Mutations in a minibinder designed against VacJ

The target is VacJ from Halieaceae, or possibly one domain of it. The binding site is an acidic surface of loops and helices with exposed aromatic and aliphatic side chains. The binder is a 69-residue miniprotein that meets it with two helices. All structures and outcomes described here are computed predictions of the interface, not measurements.

Target sequence: MLNRDLLIVRLKQPFVDWINDSDPYEDSRHTNLESANKDCAAFLIHDFASENIDDWLEQCYLTLFEEVLEQWYVDESLWPKDRDLKLFKAWCEIEMHGVIIDLVMDPLLDTDFEDI

Starting binder sequence: SAEFERRLHENKNLTSMAKPKLERSIAQAARAEAHGDTEAHQRNVNIERETRAYLAYLGELRVEILATQ

Computed backbone of the complex, before any changes:
């Protein structure tokens, strides 16, 4: 009954190359396409966005792009500089799902929102 | 009210986005320090400080929002 669709951002090889190239310390990362996409970023978006996803992406892709970049490196000096839609599509693929079911019937009781 | 629910929902979303950023900035600062990378260490410590301040602000704002219910 959600008025939301699920958008998943999957990473393509150029993004994975960037992850590895941006790591100046060779001691921990041998990221590949499979491992990078093991736990993809997922976003709830308005259900009306799915009707015109190309138009929605033109307006909103930068938010998606910056979020997935930040998951790997919070230091923005490492991010690609010209972050246009063409680059986003070359580095990422979106996956849309319309059936989202919340199986949690209780109100959210979460002290995490009140703690840092 | 609808405004109360909107403000609280927005606050929860912003908090949920900022908490992982804080954790990542701490981890990335520590990694840079372990490798003696002073400039990267400082950049990540600055990000950590800014993110921690933002989370504190969101917490104060949440108290104000809850007071309006």
């Amino acid at each position: 009954m959600l008025n939301r669709d699920l958008l998943i951002v999957r990473l393509k090889q150029p993004f994975v190359d960037w992850i590895n190239d941006s790591d100046p310390y060779e001691d921990s990362r041998h990221t590949n396409l499979e491992s990078a996409n093991k736990d993809c970023a997922a976003f709830l978006i308005h259900d009306f966005a799915s009707e015109n996803i190309d138009d929605w992406l033109e307006q909103c892709y930068l938010t998606l792009f910056e979020e997935v970049l930040e998951q790997w490196y919070v230091d923005e000096s490492l991010w690609p500089k010209d972050r246009d839609l063409k680059l986003f599509k070359a580095w990422c693929e979106i996956e849309m799902h319309g059936v989202i079911i919340d199986l949690v019937m209780d109100p959210l009781l979460d002290t995490d929102f009140e703690d840092i | 009210s609808a405004e109360f629910e909107r403000r609280l929902h927005e606050n929860k979303n912003l908090t949920s986005m900022a908490k992982p950023k804080l954790e990542r900035s701490i981890a990335q600062a520590a990694r840079a320090e372990a490798h003696g990378d002073t400039e990267a260490h400082q950049r990540n410590v600055n990000i950590e400080r800014e993110t921690r301040a933002y989370l504190a602000y969101l917490g104060e704002l949440r108290v104000e929002i809850l007071a309006t219910q």

Each mutant is made from the running best, initially the starting binder, and is compared with it.

1. The binder takes S to P at position 25 and D to F at position 37. S25, in the first helix, grazes target V74, while D37, in the connecting loop, hydrogen-bonds to target Y25 and rests against it. The result is a large predicted loss, and the mutant cannot be placed reliably on the target. Proline may disrupt the helix, and phenylalanine cannot keep the aspartate's hydrogen bond, so either mutation could be responsible.

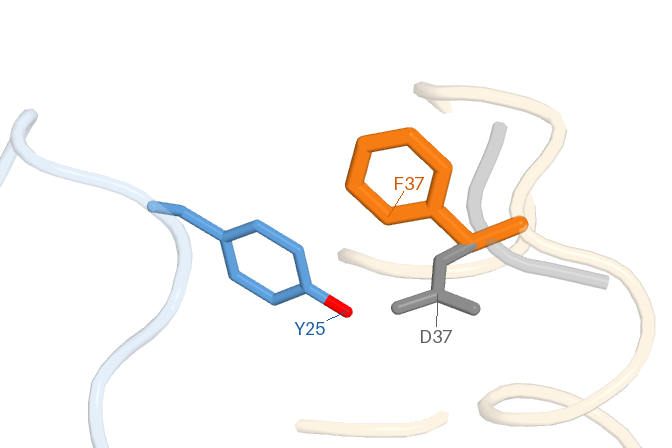
D to F at position 37 is overlaid on the earlier pose near target Y25, with the old side chain gray, the new one orange and the target blue. Throughout, dashed lines are the polar contacts of just the one model drawn; some don't hold up in repeat predictions, and the text doesn't count them.

2. This mutant combines K to I at position 12 with R to F at position 31, both in the first helix. K12 has no consistent partner, whereas R31 forms salt bridges with target D23 and D27 and lies against target Y25. A large predicted loss follows, with no well-defined binding mode. Removing a positive charge from this acidic loop is the likelier cause, although the mutations are not separated.

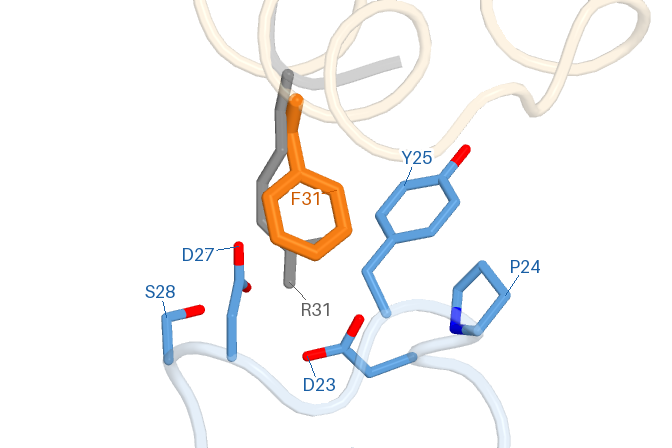
R to F at position 31 is overlaid on the earlier pose near target D23, Y25 and D27.

3. The mutations are R to Q at position 24 and R to H at position 31. R24, in the first helix, hydrogen-bonds to the backbone of target Q71 and contacts target Q71 and V74; R31 pairs with target D23 and D27. Together they give a large predicted loss and an uncertain placement. Both replacements are shorter and largely neutral, which probably suits an acidic surface poorly.

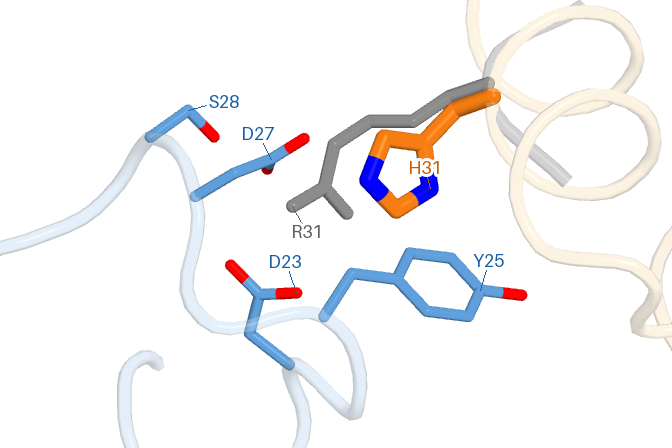
R to H at position 31 is overlaid on the earlier pose beside target D23, Y25, D27 and S28.

4. Here R to Q at position 24 is paired with R to Y at position 62. R24 lies against target Q71 and V74, and R62, in the second helix, against target F113. The predicted loss is large, and no dependable complex emerges. Glutamine may fall short of the target backbone that arginine reaches, but the change at position 62 could also contribute.

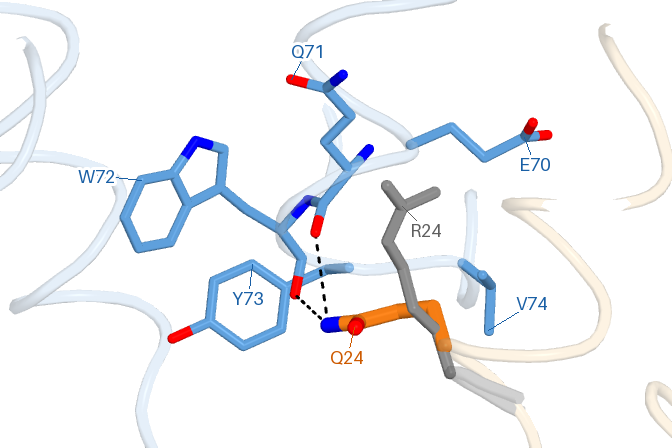
R to Q at position 24 is shown with target E70 through V74.

5. The only mutation is A to R at position 40, in the second helix, where alanine just brushes target Y25. It brings a large predicted loss. The mutant has no reliable placement, so contacts cannot explain the result; the long side chain may be hard to accommodate in this particular sequence.

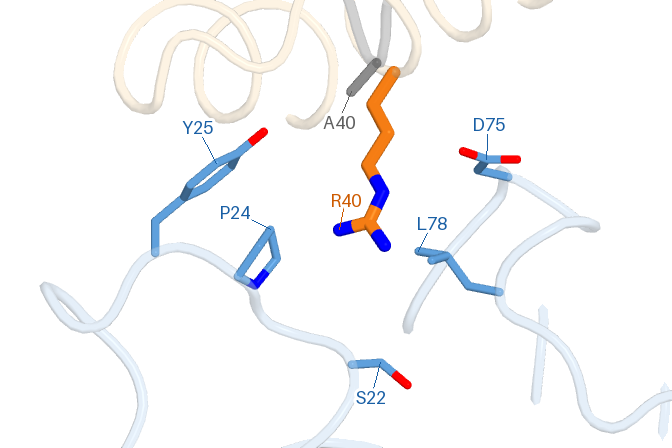
A to R at position 40 is overlaid on the earlier pose among target S22, P24, Y25, D75 and L78.

6. R to H at position 31 is now made alone, replacing the arginine that lies on target Y25 and bridges target D23 and D27. The outcome is a large predicted loss, again without a settled pose. This isolates position 31 and suggests that a ring cannot substitute for arginine's reach and sustained positive charge.

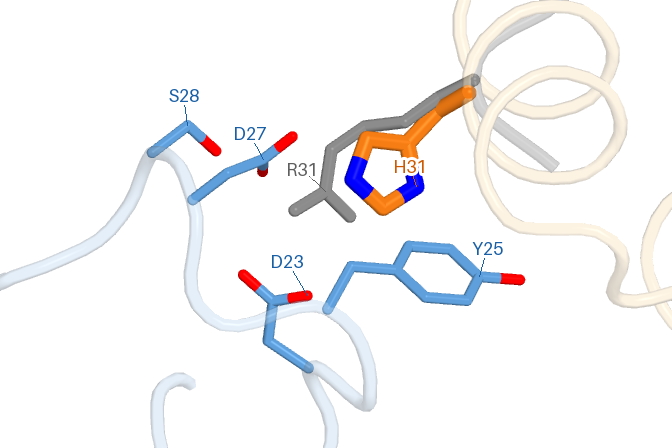
R to H at position 31 is superimposed on the earlier pose with target D23, Y25 and D27.

7. The binder takes P to R at position 20, a first-helix site with no persistent target contact. A predicted gain results, and this mutant becomes the running best. R20 finds no regular partner either, but neighboring binder K19 gains a salt bridge with target D112. Removing proline may regularize the helix, and the added charge may complement the acidic target at a distance.

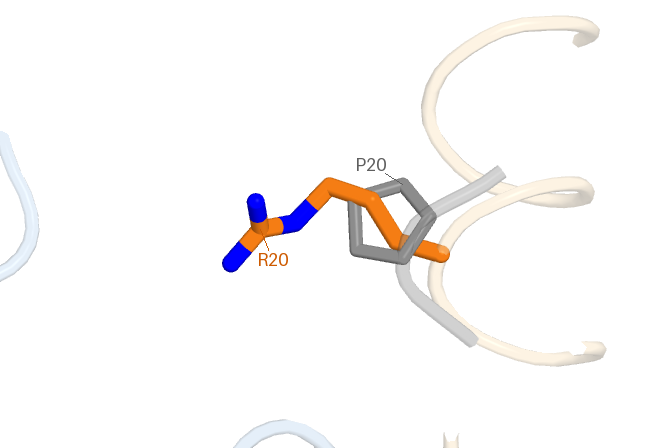
P to R at position 20 is shown, with no target residue near enough to draw.

8. This mutant carries K to R at position 12 and A to R at position 40. In the running best, K12 rests against target D110 and A40 grazes target Y25. The pair produces a predicted loss. R12 has no lasting contact, and R40 meets target P24. Binder R24 gains a salt bridge with target E70, while binder K19 loses its bridge to target D112. Reduced contact with the target's C-terminal stretch may matter, but neither mutation can be singled out.

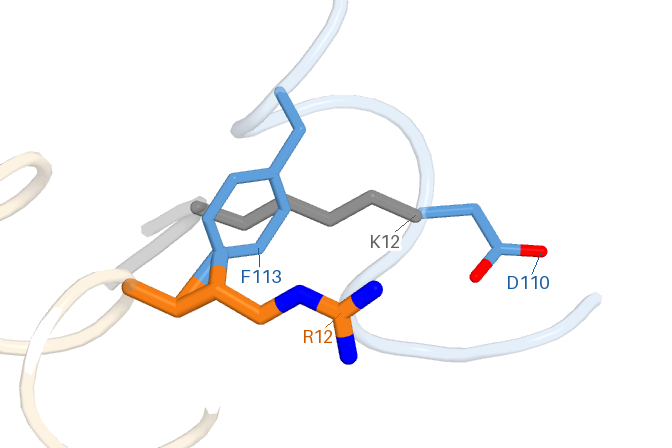
K to R at position 12 is shown with target D110 and F113.

9. The mutation is N to L at position 44, in the second helix, where asparagine lightly touches target V74 and D75. It yields a predicted gain and joins R20 in the running best. Leucine touches the same residues just as lightly, but binder Q28 now packs against target V74. Binder K12 and K19 lose their contacts with target D110 and D112, respectively, so these appear dispensable. Leucine's stronger helix preference and nonpolar character beside the target valine may account for the gain.

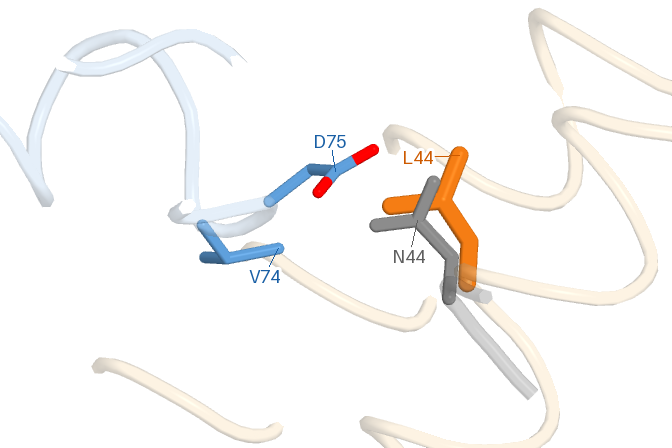
N to L at position 44 is shown with target V74 and D75.

10. S to M at position 25 is combined with H to Y at position 35, both in the first helix. S25 skims target V74, and H35 lies against target Y25. The prediction is a loss. M25 packs against target V74, and Y35 keeps the ring contact while hydrogen-bonding to target D27, yet binder R24 and I47 both lose their packing against that valine. Methionine may crowd out its neighbors, although an effect of the tyrosine is not excluded.

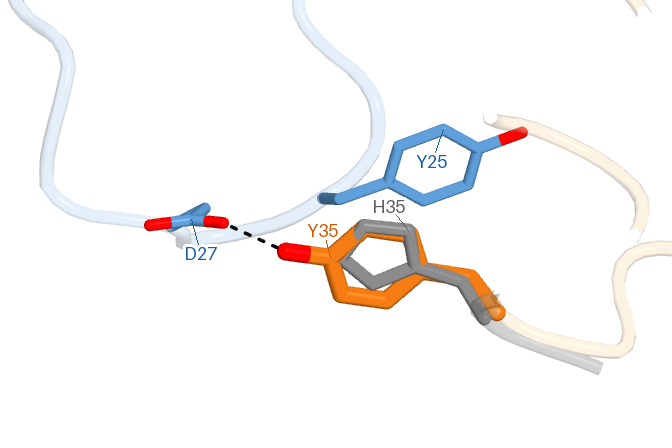
H to Y at position 35 is shown with target Y25 and D27.

11. The binder takes S to T at position 25 and A to R at position 40. The old residues make only glancing contact with target V74 and Y25, respectively. This is a predicted gain, and both mutations are carried forward. T25 packs against target V74, while binder Q28 gives up that packing. R40 hydrogen-bonds to the backbone of target S22 and leans on target L78, and binder R43 adds packing against target D75 and a hydrogen bond to target S77. Threonine's extra methyl group may fill space without crowding. Because R40 also appears in the losses of mutants 5 and 8, any benefit from it probably depends on its surroundings, perhaps T25 or L44.

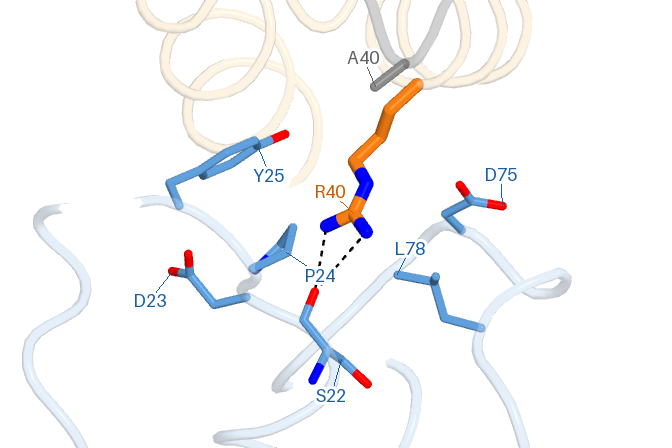
A to R at position 40 is shown with target S22, P24, Y25, D75 and L78.

12. I to A at position 47 shortens a second-helix side chain that packs against target V74. The prediction is essentially unchanged, and the running best keeps isoleucine. A47 scarcely reaches the valine, but binder K21 and L44 now pack against it, and binder R43 against target S77. These neighbors may compensate for the missing bulk.

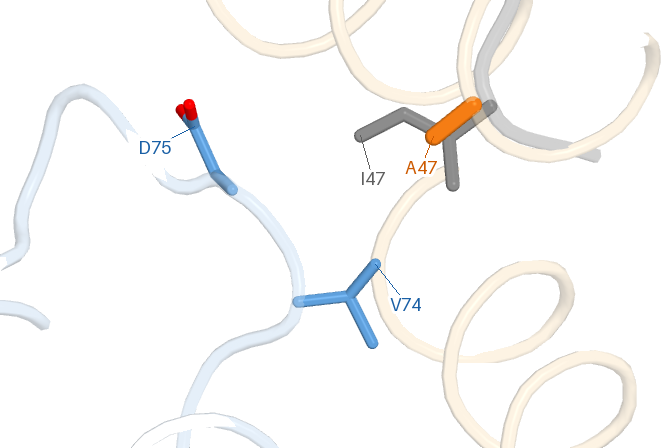
I to A at position 47 is shown with target V74 and D75.

13. The mutation is L to I at position 8, early in the first helix, where leucine has no stable target contact. Neither a clear gain nor a clear loss is predicted, and L8 is retained. I8 does reach target F113, but this peripheral nonpolar contact seems to add little.

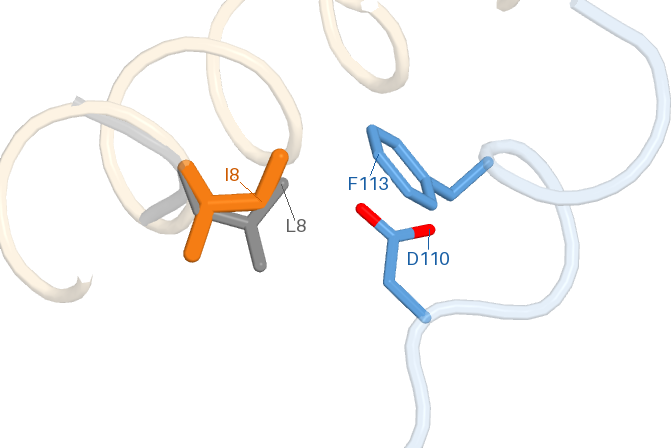
L to I at position 8 is shown with target D110 and F113.

14. K to Y at position 21 replaces a first-helix lysine that lies along target E70 and forms a salt bridge with it. A large loss is predicted. Y21 packs against target E70 and V74 but cannot pair charges. Among other shifts, binder R24 gains a salt bridge with target E67, binder T25 leaves target V74, and binder R40 loses its hydrogen bond to target S22. The missing charge and the ring's bulk probably outweigh the new contacts.

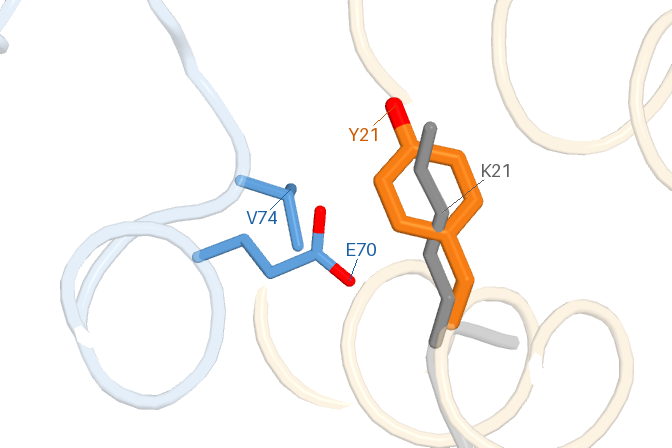
K to Y at position 21 is shown with target E70 and V74.

15. This mutant has L to Y at position 8 and K to F at position 21. L8 lacks a regular partner, and K21 pairs with target E70. The combination gives a large predicted loss. Y8 only brushes target F113, while F21 sits against target E70 and V74 without a salt bridge. Binder R24 again pairs with target E67, and binder R40 leaves target L78. The resemblance to mutant 14 points to the lysine's removal, although Y8 is not tested alone.

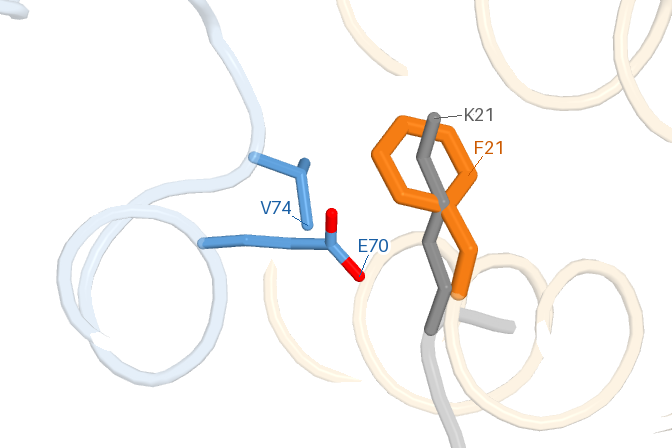
K to F at position 21 is shown with target E70 and V74.

16. The mutation is Q to A at position 28, in the first helix, where glutamine hydrogen-bonds to the backbone of target W72 and V74. It causes a large predicted loss. A28 makes no sustained contact, and binder T25 loses its packing against target V74. Binder R40 exchanges target S22 and L78 for a salt bridge with target D75. The glutamine amide, able to both donate and accept hydrogen bonds, probably holds the helix in register with this target segment.

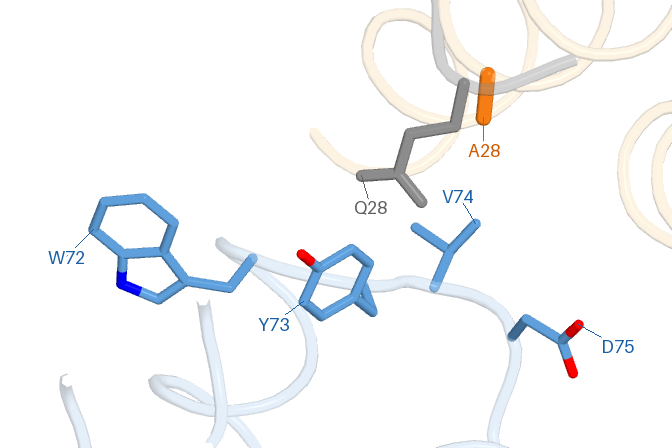
Q to A at position 28 is shown with target W72, Y73, V74 and D75.

17. The second helix takes R to I at position 40 and L to R at position 66. R40 engages the backbone of target S22 and lies on target L78, while L66 has no consistent partner. A predicted loss results. I40 touches target P24 instead, and R66 remains unengaged. Binder R31 and H35 lose their polar links to target D27, although binder R24 gains a salt bridge with target E67. Isoleucine's side chain cannot hydrogen-bond, which may unsettle the nearby target loop, but R66 could share responsibility.

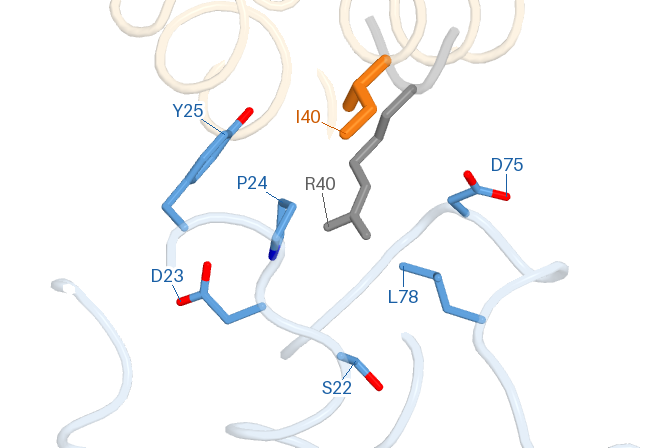
R to I at position 40 is shown with target S22, P24, Y25 and L78.

18. Q to S at position 28 puts a small polar residue in place of the glutamine bonded to the backbone of target W72 and V74. The loss predicted here is large. S28 holds no steady contact. Binder R40 trades its hydrogen bond to target S22 for a salt bridge with target D75, and binder R43 loses its bond to target S77. Taken with mutant 16, this suggests that polarity is insufficient without glutamine's length.

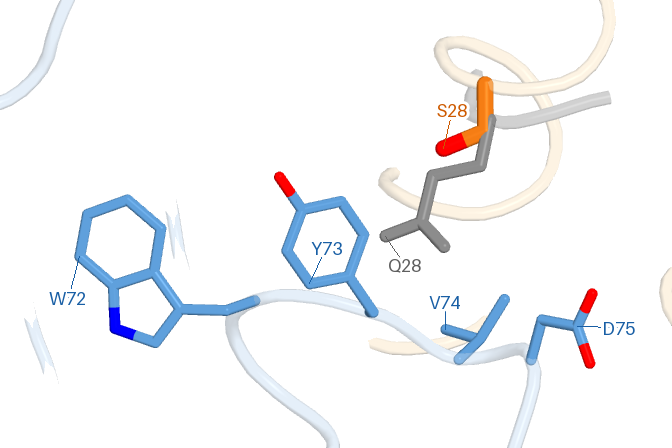
Q to S at position 28 is shown with target W72 through D75.

The best design overall is mutant 11, a large predicted gain over the start, with a confidently modelled interface. It carries P to R at position 20, S to T at position 25, A to R at position 40 and N to L at position 44.

Final binder sequence: SAEFERRLHENKNLTSMAKRKLERTIAQAARAEAHGDTERHQRLVNIERETRAYLAYLGELRVEILATQ

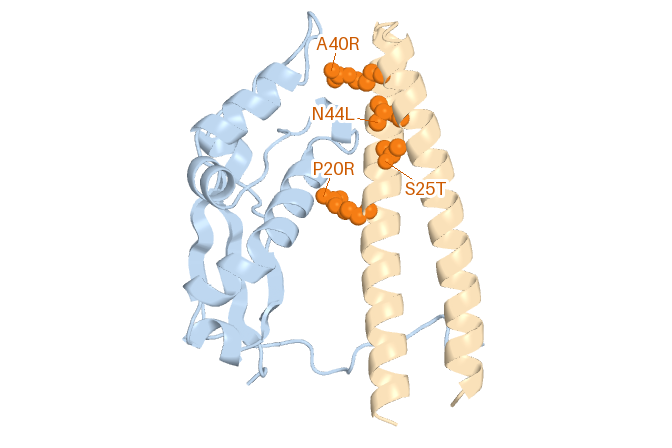
The whole final complex is shown with the target pale blue, the binder pale orange and the side chains that differ from the start as orange spheres.

The predictions favor a binder that meets this target's carboxylates with long, positive side chains and its exposed backbone with a long amide. The clearest support is for binder K21 against target E70, binder R31 against target D23, Y25 and D27, and binder Q28 against the backbone of target W72 and V74. Binder R24 at target Q71, binder H35 and D37 around target Y25, and binder R43 at target D75 and S77 also form part of the interface, though none is mutated alone.

Around target V74, the predictions favor modest packing, with leucine at binder position 44 and threonine at 25, while position 47 tolerates alanine as well as isoleucine. The threonine is favored jointly with arginine at 40, whose value appears to depend on context. At position 20, arginine is preferred to proline despite making no steady contact. The changes to avoid are aromatic rings in place of binder K21 or R31, short side chains in place of Q28 and, less certainly, proline or a bulky residue at position 25.